# Shaping a nanobody against a bacterial HPt domain

The surface this nanobody covered belongs to an HPt domain-containing protein from Saprospiraceae. It spans helical stretches that mix hydrophobic, polar and charged side chains, together with the loop at the target's C-terminus. All structures and outcomes described here came from model predictions, and none from experiments.

Target sequence: MEPSIDLTYIRRMAYMDDLLMVELLQNWVFDVNERIIFMEQAIQNNKSHHFFKIIHEIKTSFLIIGSGHGLKYCEFLMLNLSNGETLTHQDILKLKDIYTEIVQTIAIQKLNLKLI

Starting nanobody: QVQLQESGGGLVQAGGSLRLSCAASGTTSSNAIMGWYRQAPGKEREFVATILPFGVTDYADSVKGRFTISRDNAKNTVYLQMNSLKPEDTAVYYCAVRVRDRRTTGTLKSYWGQGTQVTVSS

The two are predicted to dock like this:
Amino acid sequence: MEPSIDLTYIRRMAYMDDLLMVELLQNWVFDVNERIIFMEQAIQNNKSHHFFKIIHEIKTSFLIIGSGHGLKYCEFLMLNLSNGETLTHQDILKLKDIYTEIVQTIAIQKLNLKLI
Amino acid sequence: QVQLQESGGGLVQAGGSLRLSCAASGTTSSNAIMGWYRQAPGKEREFVATILPFGVTDYADSVKGRFTISRDNAKNTVYLQMNSLKPEDTAVYYCAVRVRDRRTTGTLKSYWGQGTQVTVSS
């Protein structure tokens, strides 16, 4: 089975504290959501100069959560941008799919995007 | 300040359905974690369902397959469709929202509704 995420880095940042883990994971959820929205807005408004930076920030988010799948997809997009290609709506859909898989994995582990 | 108002509770026969609504004001639901909790008399409040950005959902094992959480971002409202209701679903249902405070360092805050009574008779 794919170990779709690796929480080692996040656990170190939380000092192995379960409450800090939940807060860091919830912040990760909000960060990636905002970055995908920025990507959607950049594509819609033809702001192609922002594409590389946005994808790099999303790549960093996948590194933090230990998602090899997300990391490789962002590297693919950055290579395509370097070769003069652009970002499309299908790229957003793929990023959303990777994001939702990660969030579902987190929820299954009961680390619990619960509300306090 | 975020304010939450639940509606849609009531009395229903076992096997029946109810749809709860929770209208949020003072925030936008598109980048929020929203959910439902419930508390039966003499018991601790328990998790029922949550919905995250982009529509990722999670449910308590006791309600999986019977309850569906959804969100309408245009109306700033979260819903809980409850089907195949059982007497053990009887409880006060609370809407909850967790948001990031955009004015500061990203501090997370939780807000709770007043609750709506759901009673499932045999």

Residues are numbered sequentially along each chain, without an antibody numbering scheme. Each round made substitutions in the incumbent, the best design up to that point, and was compared with it.

## Round 1: R100I + S110D

In the binder's CDR3, R100 formed salt bridges with target D31 and E34, hydrogen-bonded to N27 and lay against F30. Binder S110 only grazed target I116. For R100I + S110D, the predicted binding verdict was strongly unfavorable.

The variant could not be placed reliably on the target. Isoleucine cannot replace arginine's charge or hydrogen bonds, a plausible cause, although the new aspartate may also have contributed. The starting design remained the incumbent.

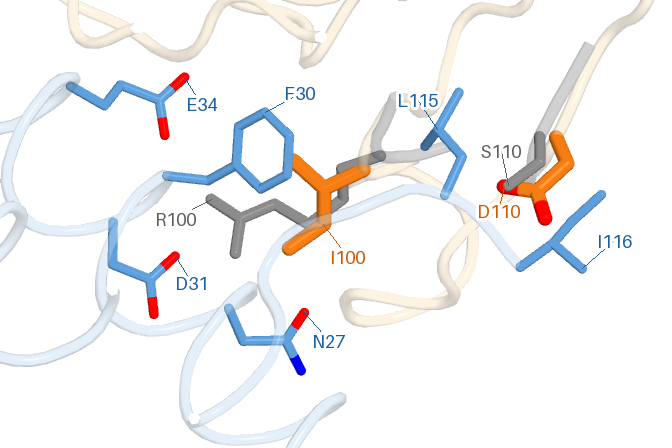
R100I + S110D near target N27, F30, D31, E34 and I116, with old side chains in gray, new ones in orange and target residues in blue. These views use one predicted model apiece and draw its polar contacts as dashes; a bond that most other predictions lack is treated as absent in the text.

## Round 2: R98K

Binder R98, also in CDR3, hydrogen-bonded to target Q26 and rested on L115. R98K had a roughly neutral influence on predicted binding.

Lysine touched both residues without the hydrogen bond. Elsewhere, binder I33 lost contact with target Q26, and binder R100 with target F30. A long, positive side chain apparently sufficed here, but the substitution was not kept.

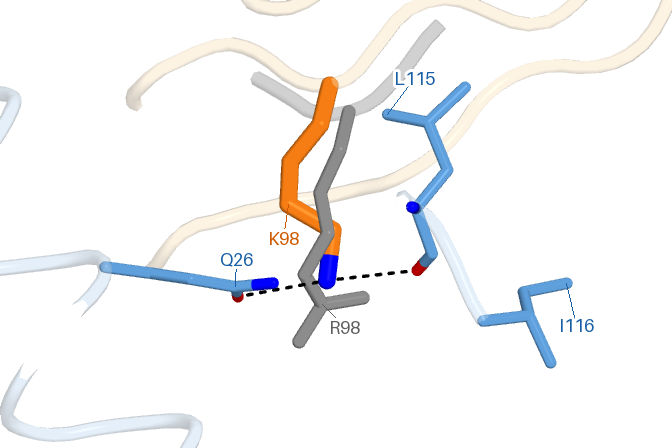
R98K beside target Q26, L115 and I116.

## Round 3: L108Q

CDR3 residue L108 lay across target E23, Q26, N27 and F30. With L108Q, the binder was predicted to grip the target about as well as before.

Glutamine stayed against Q26 and F30 and hydrogen-bonded to the backbone of E23. On this partly polar patch, the new bond may have offset the reduced packing. The incumbent stood.

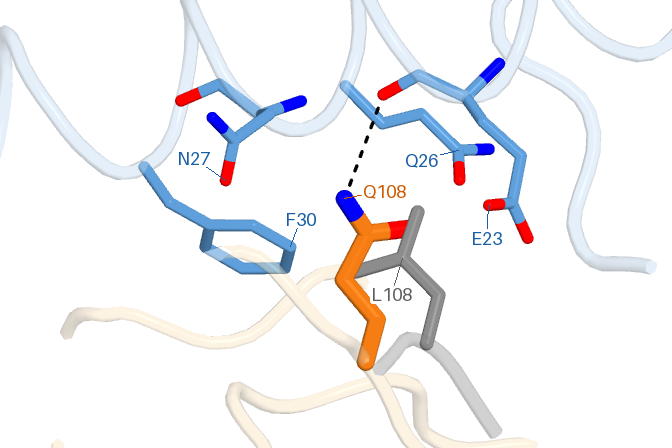
L108Q with target E23, Q26, N27 and F30.

## Round 4: P53A + R100I

Binder P53, in CDR2, sat against target V29 and N33, while binder R100 reached target N27, F30, D31 and E34. Compared with the incumbent, P53A + R100I showed a large loss of predicted affinity.

No dependable binding mode emerged, and the pair was discarded. R100I was shared with round 1, which pointed toward the missing arginine, though removing proline could also have loosened CDR2.

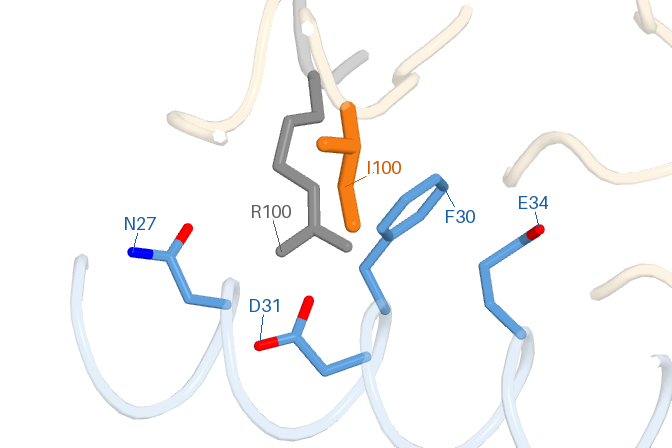
R100I amid target N27, F30, D31 and E34.

## Round 5: G35S + R100V

Binder G35, in CDR1, only brushed target L115, whereas binder R100 paired with the target's acidic D31 and E34. The G35S + R100V variant's modelled engagement with the target faded sharply.

Its position on the target was uncertain, and it was dropped. Every variant with a branched hydrophobic residue at position 100 had now fared badly, suggesting that this acidic patch needed a positive partner. However, R100 was never changed alone.

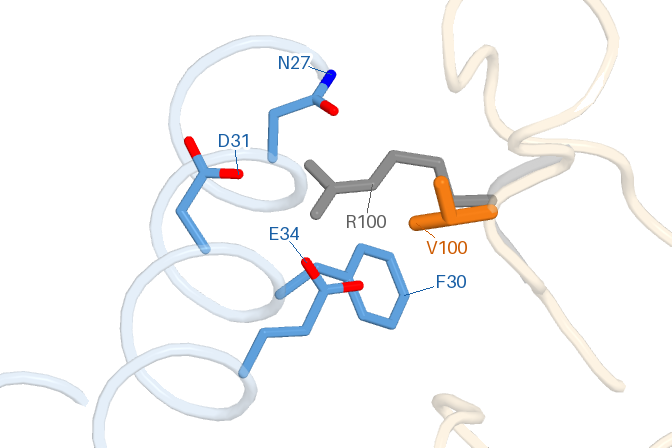
R100V, laid onto the earlier design's pose, near target N27, F30, D31 and E34.

## Round 6: S30D + A96I

Binder S30, in CDR1, made glancing contact with target N33, and CDR3 residue A96 nestled against target L115. Under S30D + A96I, the interface was predicted to become weaker.

The aspartate only skimmed target N33 and I37. The isoleucine met I116 instead of L115, and binder R100 lost its packing against target F30. Extra bulk may have shifted the target's tail, or the acid may have been unwelcome near target E40. Neither substitution was retained.

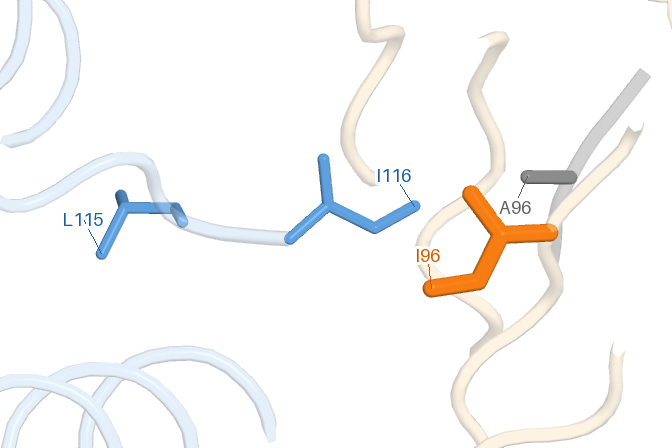
A96I next to target L115 and I116.

## Round 7: S30Y + I33T

Binder S30 lay at the edge of target N33, while its CDR1 neighbor I33 pressed against target Q26, F30 and L115. For S30Y + I33T, the computed binding verdict was unfavorable.

The pose was too uncertain to assign new contacts. The smaller, more polar threonine may have covered this largely hydrophobic patch poorly, but its effect could not be separated from the tyrosine's. The incumbent was unchanged.

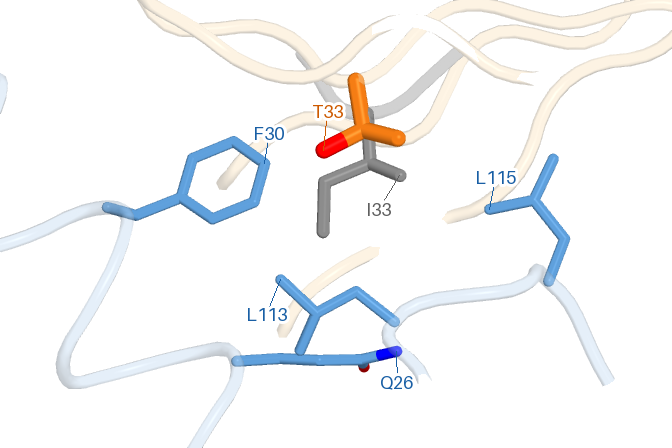
I33T facing target Q26, F30, L113 and L115.

## Round 8: N31D

Binder N31, in CDR1, touched target F30 and N33 and hydrogen-bonded to N33 and E34. N31D had an essentially neutral effect on predicted binding.

The aspartate lost those contacts and put a negative charge close to target E34, so the contacts did not explain the tolerance. Its asparagine-like shape may have helped. The incumbent kept N31.

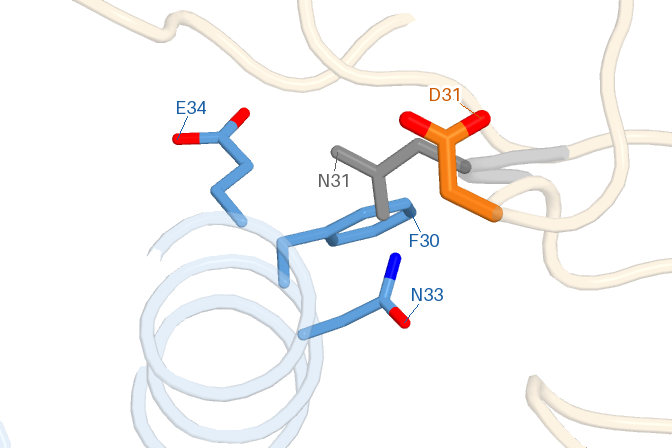
N31D near target F30, N33 and E34.

## Round 9: L52D

CDR2 residue L52 leaned on target V103 and L113. With L52D, the binder was predicted to grip the target far worse.

The variant had no trustworthy pose and was set aside. Burying a carboxylate against hydrophobic side chains strips away its water without supplying a partner, which probably accounted for the loss.

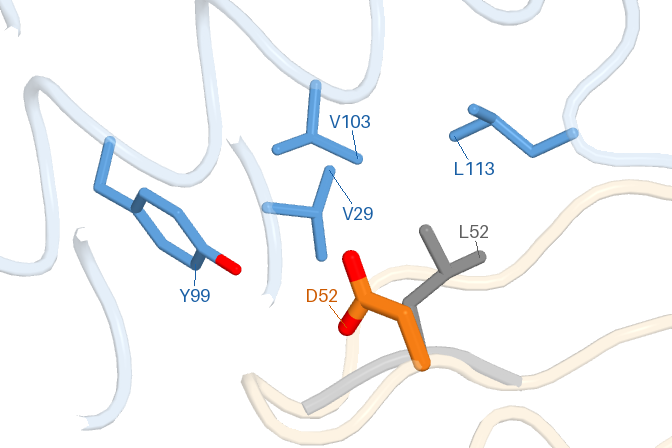
L52D, laid onto the earlier design's pose, near target V29, Y99, V103 and L113.

## Round 10: S30R + A32S

In CDR1, S30 made only slight contact with target N33, as did A32 with target F30. Relative to the incumbent, S30R + A32S showed a gain in predicted affinity.

Binder R30 formed a salt bridge with target E40, lay along I37 and hydrogen-bonded through its backbone to N33. Binder S32 still only grazed target F30, and binder F54 lost contact with target N33. Arginine's reach and charge offered the likelier explanation, although neither substitution was tested alone. Both entered the new incumbent.

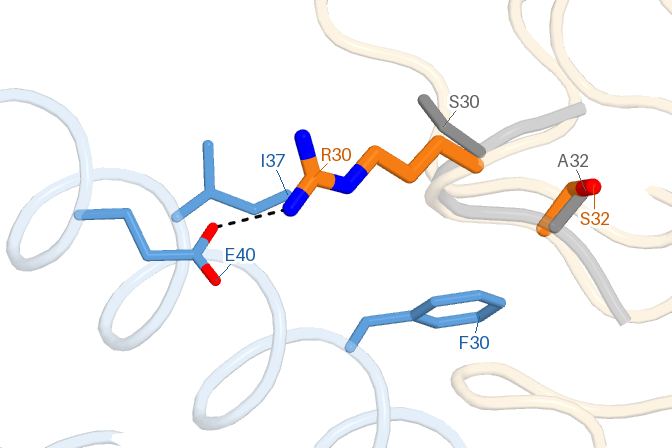
S30R + A32S with target F30, I37 and E40.

## Round 11: F54L

In the new incumbent, CDR2 residue F54 rested against target I36, K96 and Y99. The F54L variant's predicted engagement with the target intensified.

Leucine kept K96 and Y99, gave up I36 and picked up T100. A smaller, more flexible hydrophobic group may have fitted this helix surface more comfortably than a flat ring. F54L was carried forward.

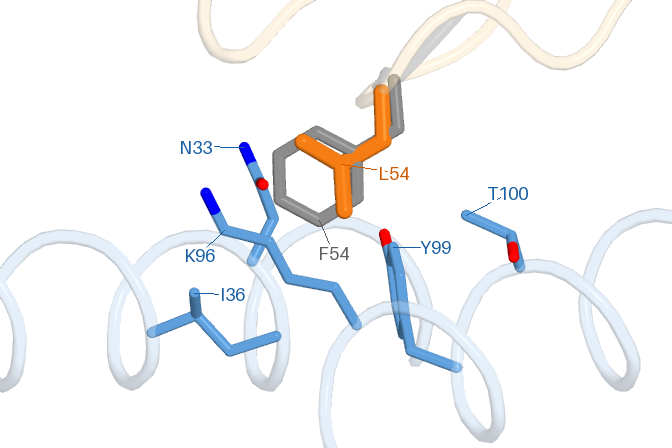
F54L among target N33, I36, K96, Y99 and T100.

## Round 12: Y59G

Binder Y59, in CDR2, had no persistent contact with the target. Under Y59G, the modelled interface became neither stronger nor weaker.

Glycine just brushed target K110. The tyrosine ring evidently contributed little to the interface, though any role in the nanobody's own stability was a separate question. Y59 stayed.

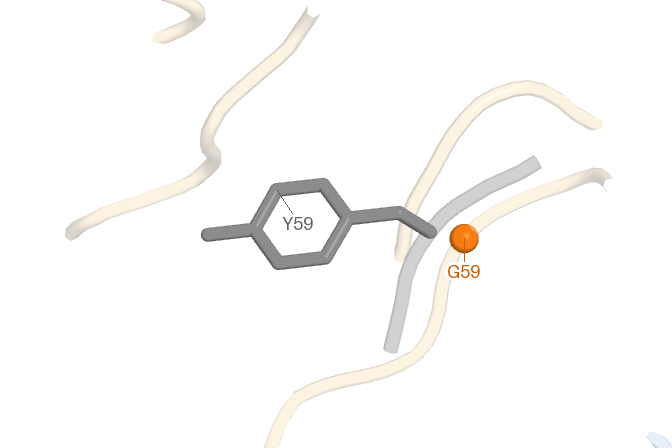
Y59G, with no target residue close enough to be drawn.

## Round 13: G106A

CDR3 residue G106 hydrogen-bonded through its backbone to target N27. For G106A, the predicted binding verdict was neutral.

Alanine preserved that bond, which needs no side chain, and its methyl group seemed neither to clash nor to add useful packing. It was not adopted.

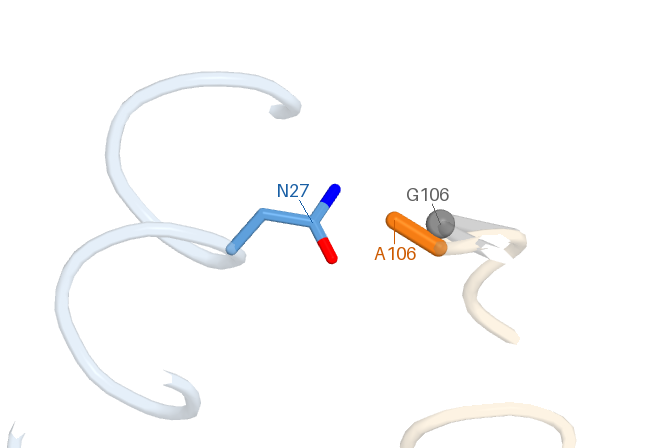
G106A beside target N27.

## Round 14: N31S

In the incumbent, binder N31 sat against target F30 and N33 and hydrogen-bonded to the latter. N31S strongly disfavored predicted binding.

Serine made only faint contact with target F30, N33 and I37. Binder R30 also lost its backbone hydrogen bond to N33 and came close to the like-charged target K96. Since aspartate had been tolerated, though before R30 was introduced, side-chain size and its effect on CDR1 placement may have mattered more than the amide itself. N31 was retained.

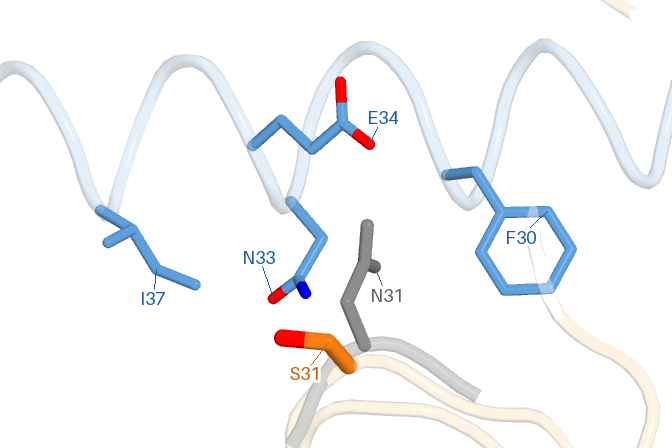
N31S near target F30, N33, E34 and I37.

## Round 15: L52F

At this stage, binder L52 packed against target V103 alone. With L52F, the binder was predicted to grip the target better.

Phenylalanine spanned target V103, A107 and L113. Together with the aspartate result in round 9, this suggested a hydrophobic hollow with more room than leucine could fill. L52F joined the incumbent.

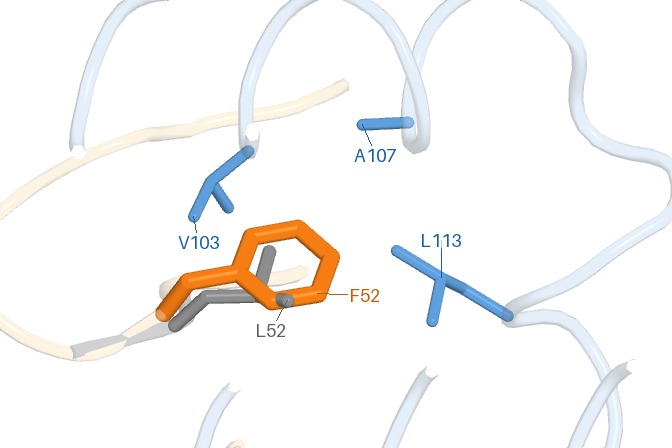
L52F against target V103, A107 and L113.

## Round 16: R102Y

CDR3 residue R102 made no lasting contact with the target. Compared with the incumbent, R102Y showed essentially no change in predicted affinity.

Tyrosine lay against target E34 and hydrogen-bonded to it. Elsewhere, binder Y37 gained contact with target L115, and binder F47 and D58 with target N112. Meanwhile, binder N31, F52 and L108 lost packing against target N33, L113 and E23, respectively. The gains and losses may have cancelled, and the substitution was left out.

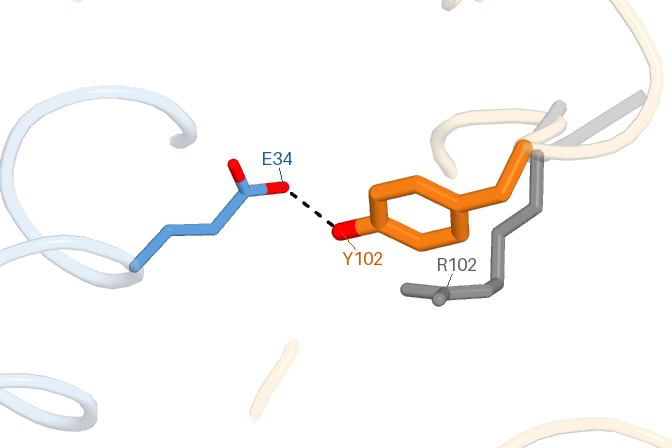
R102Y beside target E34.

## The resulting design

The best design overall came from round 15 and carried S30R + A32S + L52F + F54L. It was predicted to bind far better than the starting nanobody, with a confidently modelled interface.

Final nanobody: QVQLQESGGGLVQAGGSLRLSCAASGTTSRNSIMGWYRQAPGKEREFVATIFPLGVTDYADSVKGRFTISRDNAKNTVYLQMNSLKPEDTAVYYCAVRVRDRRTTGTLKSYWGQGTQVTVSS

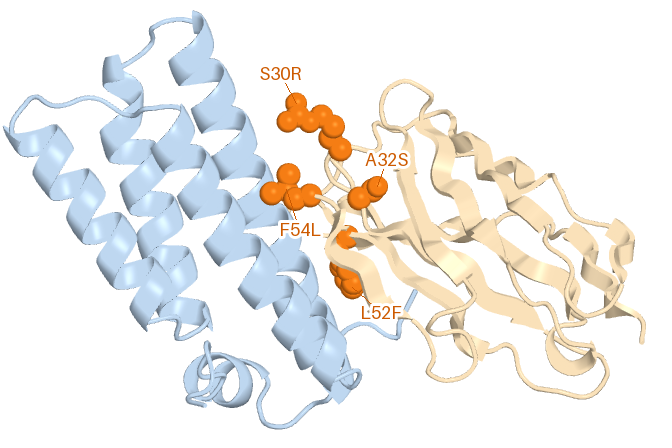
The whole final complex, with the target in pale blue, the binder in pale orange and side chains that differ from the start as orange spheres.

## What this target wants from a binder

The predictions favored long, positive side chains facing the target's acids: binder R100 at D31 and E34, and binder R30 at E40. Both lessons rested on paired substitutions. Between these anchors, binder position 31 appeared to need an asparagine-sized residue beside target F30 and N33.

In CDR2, the predictions favored hydrophobic side chains sized to their sites. Phenylalanine at binder position 52 covered target V103, A107 and L113, while leucine at 54 suited K96, Y99 and T100. Binder I33 on target F30 and the small A96 beside the target's tail also seemed worth keeping, on less direct evidence. Binder positions 59, 98, 102, 106 and 108 tolerated the substitutions tried, without a predicted gain.

The changes to avoid, according to the predictions, were an acid at binder position 52, shortening 31 to serine and, most likely, replacing R100 with a branched hydrophobic residue.